User: A tryptophan in a loop of my target lies against the CDR3 of a nanobody. The target is macrophage mannose receptor 1-like from Amphibalanus amphitrite, possibly a single domain of it.

Target sequence: MDARDFRETNKEIRHTSSLRAALSACPGGAGWVETAAGVCHLSLTQTFPPMTADDALVLCGDFEPAATLPEIYSYRDELTLEELSGGADSVWLGLWRFSNNTDFLWPSGDPVTYTNWAAGEPAFGDDECVLMEGADGGWKVASCADSSASVICYLRV

Starting nanobody: QVQLAETGGGLVQPGGARTLSCAASESLLNIAIVGWYRQAPGKPRELVAEITNGGSTTYGDSLKGRFTISRDNAANTVNLQMNNLAPEDTALYYCNAKKQVGFSLSDYWGQGTQVTVSS

This is the structural model for those sequences.
Amino acid sequence: MDARDFRETNKEIRHTSSLRAALSACPGGAGWVETAAGVCHLSLTQTFPPMTADDALVLCGDFEPAATLPEIYSYRDELTLEELSGGADSVWLGLWRFSNNTDFLWPSGDPVTYTNWAAGEPAFGDDECVLMEGADGGWKVASCADSSASVICYLRV
Amino acid sequence: QVQLAETGGGLVQPGGARTLSCAASESLLNIAIVGWYRQAPGKPRELVAEITNGGSTTYGDSLKGRFTISRDNAANTVNLQMNNLAPEDTALYYCNAKKQVGFSLSDYWGQGTQVTVSS
């Protein structure tokens, strides 16, 4: 099954999401959708302008205290996030590097397995946060405090 | 501030089994990594087991597959099942939580629970 077939199946699942939201563990009232078992997303790409990763993390926490930035563990997860981005130029990921080394951490603490780094990425330097570029541009490191990207929030339930 | 409370320690015979439990003061869904460390007298603290919010596990090298970590999000506890205990497993066992705050990790520790294996 190629990526297009997978996306069509996901569209059908999302079309019925209002009934699933009534049975879902995801929070009600803000537009949270269950995108996989126990995983909820809230797309804010059409609601708020691009902002820093620091501000994005605070914003997601204002919607739900346990909410973070998105995690990607497969090509399927990446397609889900691309669809939720709604054509945004870029979207923050929850991936970040700590302690000045090249090791990256998801908010869940899970190891990095699937990646989609853009050419030349992750660039060496002090930039610790990661954004996903639209139009298949791949992942890039960026300043948590100075770079801007659109926001999608992520919640495990 | 995450507070952690360990239970389940005590005296056990060689070859025996014991389950340690760690209760957290906030939801485990807010904590990236929870785990168990141990320290015997005169030895450095060492990793026993860790489990991530996503369910991935890591075990210390010295355990030879005898220990199993699990988390119970409904009970808000993380548990360590210890089997085939030997005198070298005698130690103070600590619960640890690593929480992401902004783009940094903060460590929180329990007070520890003693496990003593004696013949």

How do they meet?

Advisor: Every structure and binding outcome here is computed, not measured. Numbering runs sequentially along each chain, without an antibody scheme.

That tryptophan is the target's W96, contacted by the binder's Q100, F103 and L105. Nearby, the binder's CDR2 meets the target loop spanning S108, G109 and D110, while CDR1 touches the target's A66 and G109. All swaps are in the binder, and each trial builds on the current lead, initially this starting design.

User: Is G54N+F103L expected to increase affinity?

Advisor: No, a large decrease is expected. The binder's G54 in CDR2 skims the target's S108, D110 and R156, while F103 in CDR3 nestles among the target's A53, L57, W96, C129 and C144. The variant has no reliable modelled placement, so neither swap can be singled out.

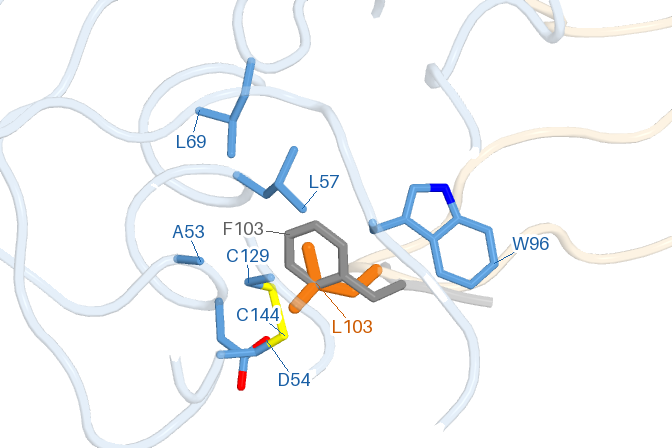
F103L near the target's L57, W96 and C144, with the old side chain gray, the new one orange and target residues blue. Here and below, any dashes link polar atoms that lie close in one sampled model; the text follows the consensus of the predictions, so the two can differ.

User: If F103R were the only difference from the current lead, would binding remain the same?

Advisor: No, it is predicted to fall sharply. Arginine forms salt bridges with the target's D54 and E128 but gives up phenylalanine's contact with L57 and W96. The binder's Q100 also loses its hydrogen bond to W96. In this setting, the charge pairing apparently cannot repay those losses.

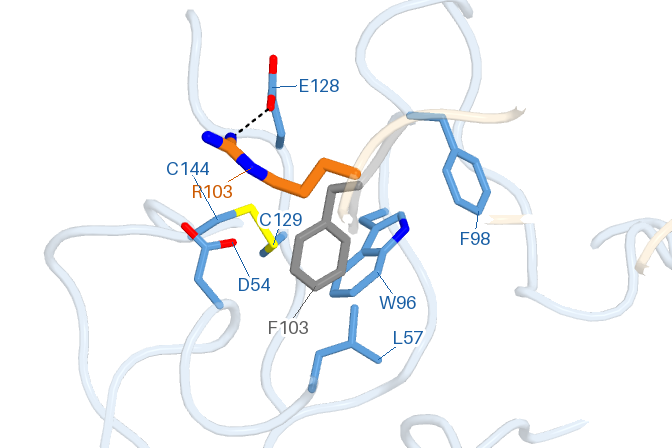
F103R with the target's D54, L57, W96 and E128.

User: What's the likely effect of N53L+L105M?

Advisor: Likely a gain in predicted binding, and this becomes the current lead. In CDR2, L53 keeps asparagine's backbone hydrogen bond to the target's S108 and adds contact with R156, whose long side chain offers carbon for leucine to lean on. In CDR3, M105 only grazes the target's W96 and L105, where leucine sat snugly. The new contact may explain the gain, but the swaps are not separated.

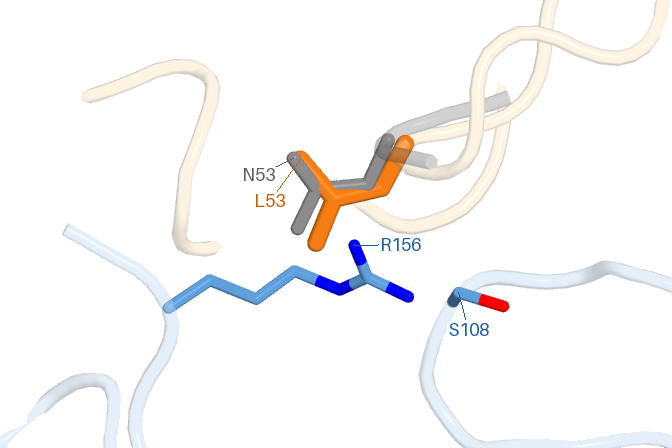
N53L beside the target's S108 and R156.

User: Is T52I+G102I expected to improve binding?

Advisor: No, a steep drop is expected. The binder's T52 in CDR2 rests against the target's G109 and D110 and hydrogen bonds to D110, which isoleucine's side chain cannot do. G102 in CDR3 brushes the target's L57. The variant finds no dependable position, and either swap could be responsible.

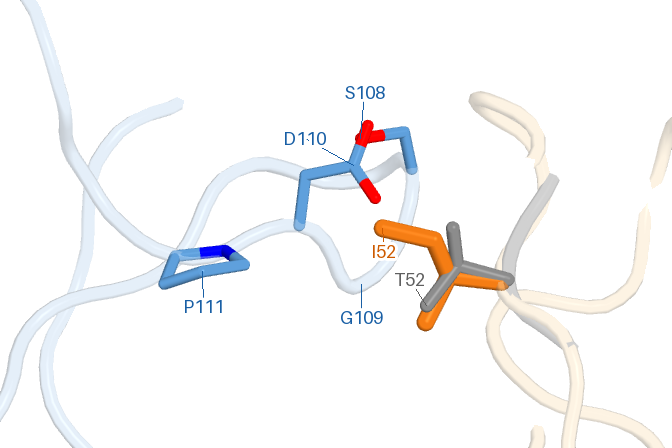
T52I overlaid on the current lead's pose, near the target's G109 and D110.

User: With T52H alone, would binding stay the same?

Advisor: No, it is predicted to weaken greatly, with no trustworthy arrangement of the complex. Histidine can hydrogen bond, but its ring is much bulkier than threonine. The spot against the target's G109 and D110 probably needs a side chain that is both small and polar.

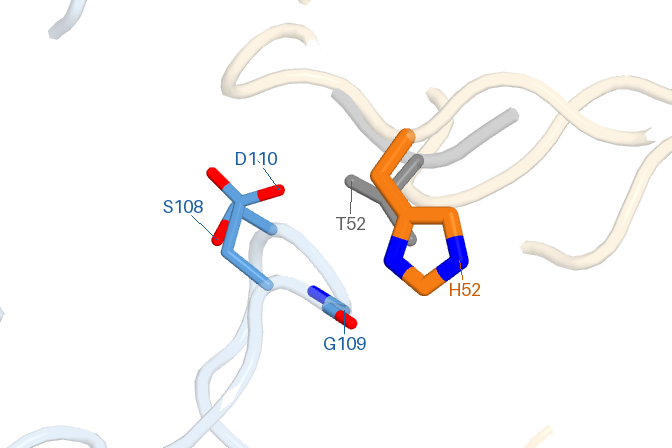
T52H near the target's S108, G109 and D110.

User: What is L53R likely to do?

Advisor: Likely a large loss of modelled binding. The backbone hydrogen bond and contact with the target's S108 survive, but the contact with R156 disappears. Placing a positive charge beside that target arginine is plausibly unfavorable, whereas leucine carries no charge to repel it.

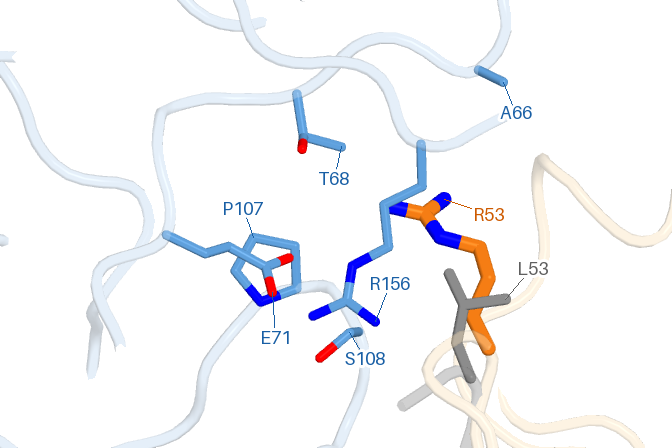
L53R with the target's S108 and R156.

User: Should S56T+Q100W raise affinity?

Advisor: Yes, an increase is expected, and both swaps enter the current lead. In CDR2, T56 preserves serine's hydrogen bond to the target's D110. In CDR3, glutamine's hydrogen bond to the target's W96 goes, but W100 spreads across the target's W96, F98, L105 and P107 and hydrogen bonds to the P107 backbone. A broad ring suits that nonpolar patch and probably drives the gain, though neither swap is tried alone.

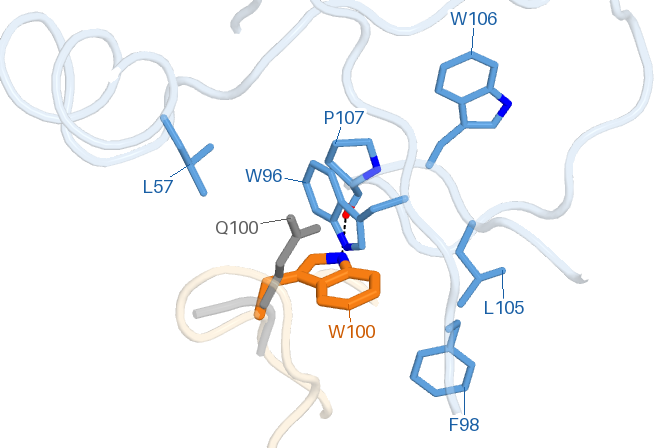
Q100W among the target's W96, F98, L105 and P107.

User: If only G102M differed, would binding hold steady?

Advisor: No, a large decline is predicted. Glycine hardly reaches the target's L57 and W96, while methionine presses against L57 and V58, and new contacts appear around target residues S108 to P111. However, the binder's W100 loses the target's F98 and L105 and its hydrogen bond to P107. The added bulk seems to shift CDR3 out of a better fit.

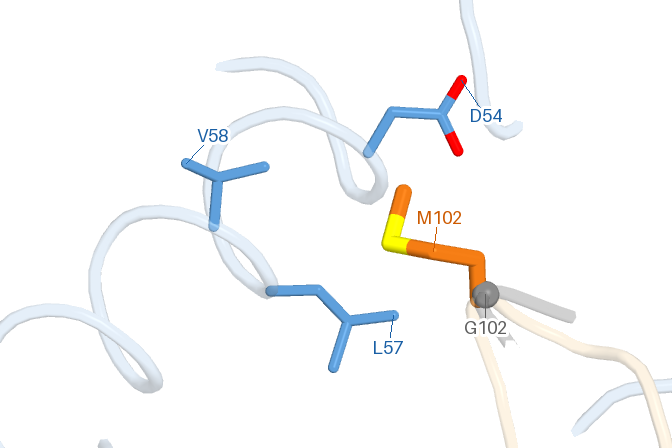
G102M near the target's D54, L57 and V58.

User: What's the likely effect of T52V+L53F?

Advisor: Likely a major loss in computed binding, and the modelled placement is too uncertain to read. Valine matches threonine's shape but lacks the hydroxyl that bonds to the target's D110. Phenylalanine puts a rigid ring where leucine meets the target's S108 and R156. Either could hurt.

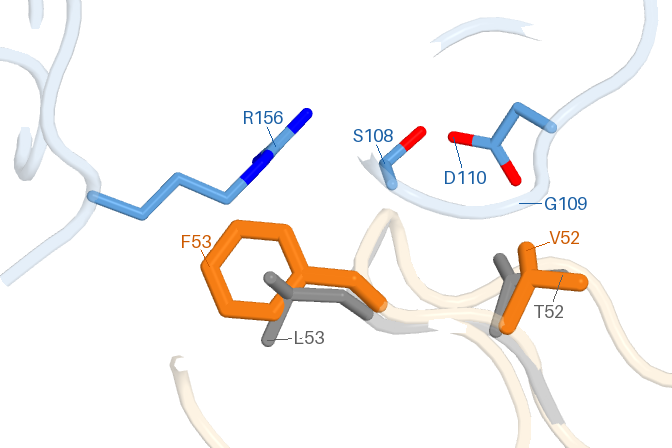
T52V+L53F overlaid on the current lead's pose, near the target's S108, D110 and R156.

User: Is I33L+L53S expected to strengthen binding?

Advisor: No, a large decrease is expected. In CDR1, L33 touches the target's G109 just as isoleucine does. S53 hydrogen bonds to the target's S108 backbone but lacks leucine's close fit against S108 and R156. This hints that nonpolar contact matters more here than an extra hydrogen bond, although I33L may contribute.

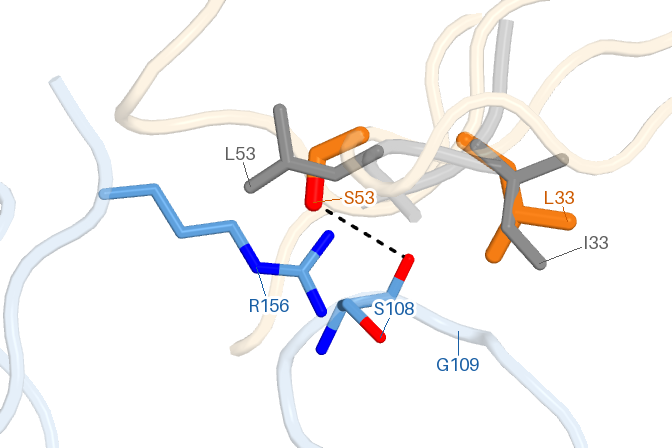
I33L+L53S with the target's S108, G109 and R156.

User: Would L53K+G54D leave binding unchanged?

Advisor: No, it is predicted to drop steeply, without a credible bound arrangement. Lysine replaces the leucine beside the target's positive R156, and aspartate replaces the glycine near its negative D110. Like charges could repel at either spot, but that is only an inference.

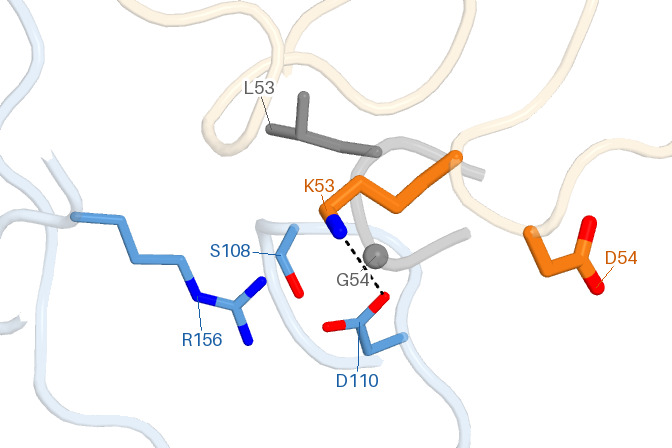
L53K+G54D near the target's S108, D110 and R156.

User: What's the likely result of L29V+A32Y?

Advisor: Binding is predicted to be much weaker. Both swaps lie in CDR1, where L29 lightly touches the target's A66, R156 and V157, and A32 skirts its P107, S108 and G109. Tyrosine may be too large for that space, but the variant cannot be placed reliably, so the cause stays open.

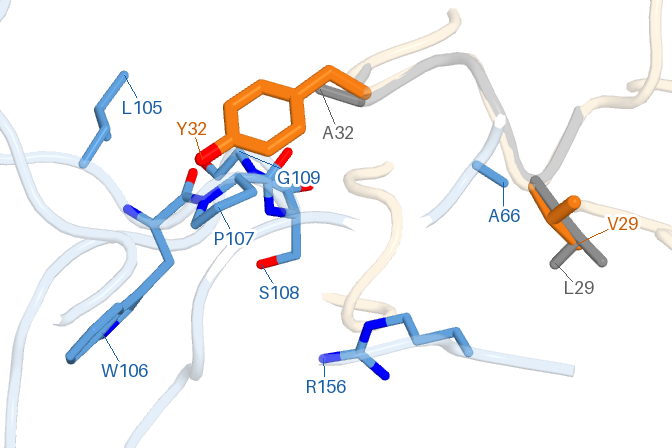
L29V+A32Y overlaid on the current lead's pose, near the target's A66, P107, S108 and R156.

User: Is an affinity increase expected from T56R+W100I?

Advisor: No, a large decrease is expected. R56 reaches the target's P111 but drops the hydrogen bond to D110. I100 retains only W96 from tryptophan's patch on the target and cannot bond to P107 through its side chain. The binder's M105 settles closer, but its N30 and L53 lose the target's A66 and R156, respectively. Both swaps remove contacts, so both may be costly.

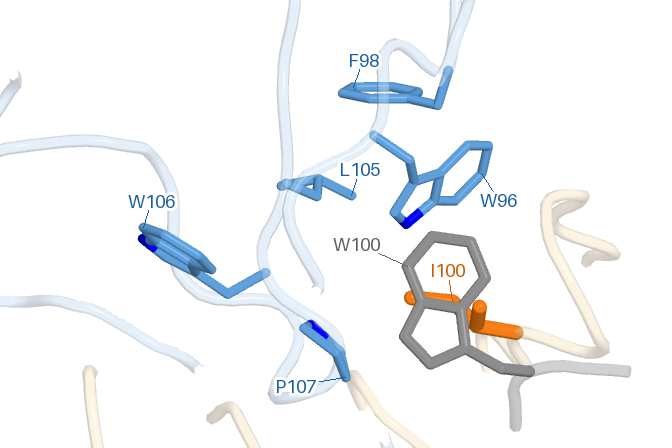
W100I with the target's W96, F98, L105 and P107.

User: If F103R were the only difference from the current lead as it now stands, would binding remain the same?

Advisor: No, it is predicted to increase, and the swap is carried forward. Arginine again forms salt bridges with the target's D54 and E128. This time it also keeps phenylalanine's contact with L57, W96 and C144 and adds a backbone hydrogen bond to W96, though contact with the target's A53 and C129 goes, as does the binder's N30 contact with A66.

The same swap is predicted to do badly in the starting design, so its surroundings matter. Perhaps W100 holds CDR3 where arginine can reach the acids without leaving the nonpolar surface, but the other retained swaps could also play a part.

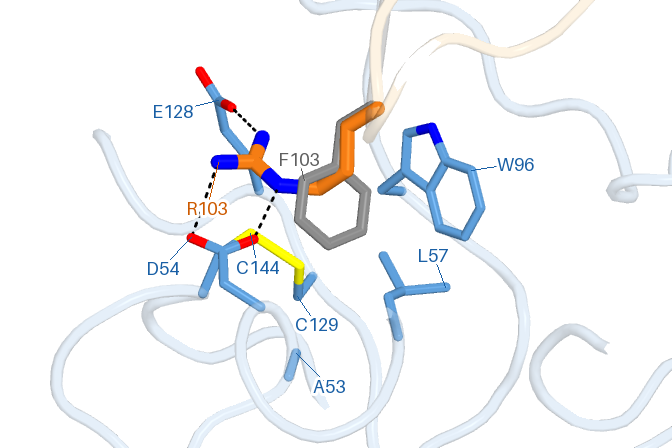
F103R among the target's D54, L57, W96, E128 and C144.

User: What's the likely effect of G54S?

Advisor: Likely no real change in predicted binding, so the current lead stays. Serine gains a hydrogen bond to the target's D110, which glycine only skims. Meanwhile, the binder's L29 loses the target's V157 and its L53 loses R156. These effects appear to cancel.

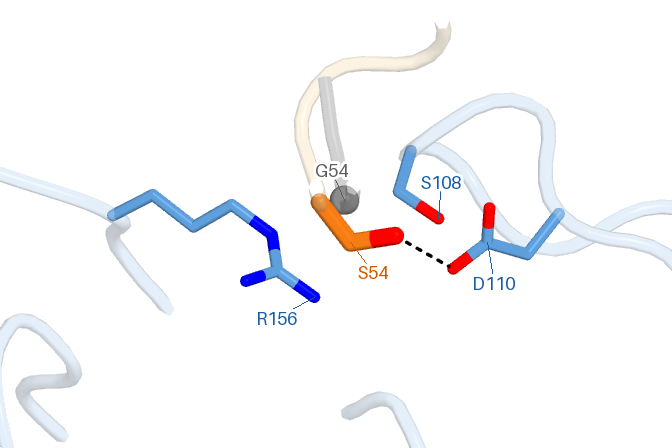
G54S beside the target's S108, D110 and R156.

User: Which design is best overall, and what does this target want?

Advisor: The best carries N53L+S56T+Q100W+F103R+L105M. It is predicted to bind far better than the start, with a confidently modelled interface.

Final sequence: QVQLAETGGGLVQPGGARTLSCAASESLLNIAIVGWYRQAPGKPRELVAEITLGGTTTYGDSLKGRFTISRDNAANTVNLQMNNLAPEDTALYYCNAKKWVGRSMSDYWGQGTQVTVSS

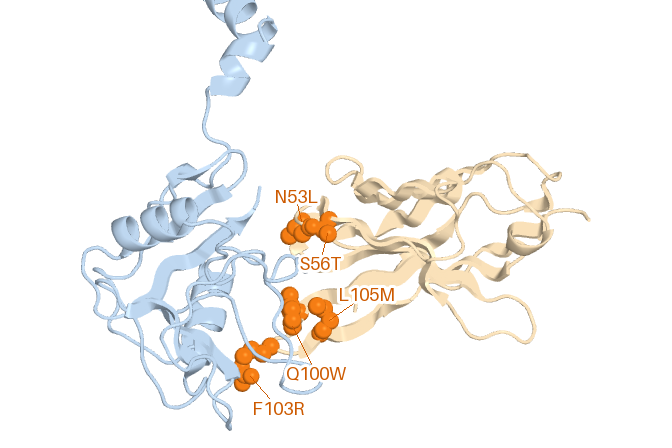
The whole final complex, with the target pale blue, the binder pale orange and side chains that differ from the start as orange spheres.

In CDR3, the predictions favor a large aromatic at binder position 100, covering the target's W96, F98, L105 and P107. They favor arginine at 103 to pair with the target's D54 and E128, but only in a setting where it also stays against L57 and W96.

In CDR2, they favor threonine at 52 and a small hydroxyl side chain at 56, both bonding to the target's D110, with leucine at 53 against its S108 and R156. Binder position 54 tolerates glycine or serine, and in CDR1, L29 and I33 supply contacts with the target's V157 and G109.

They disfavor replacing the binder's T52, putting positive charge at 53 and adding bulk at 102. A new hydrogen bond or salt bridge seems worthwhile only when the nonpolar contacts around it survive.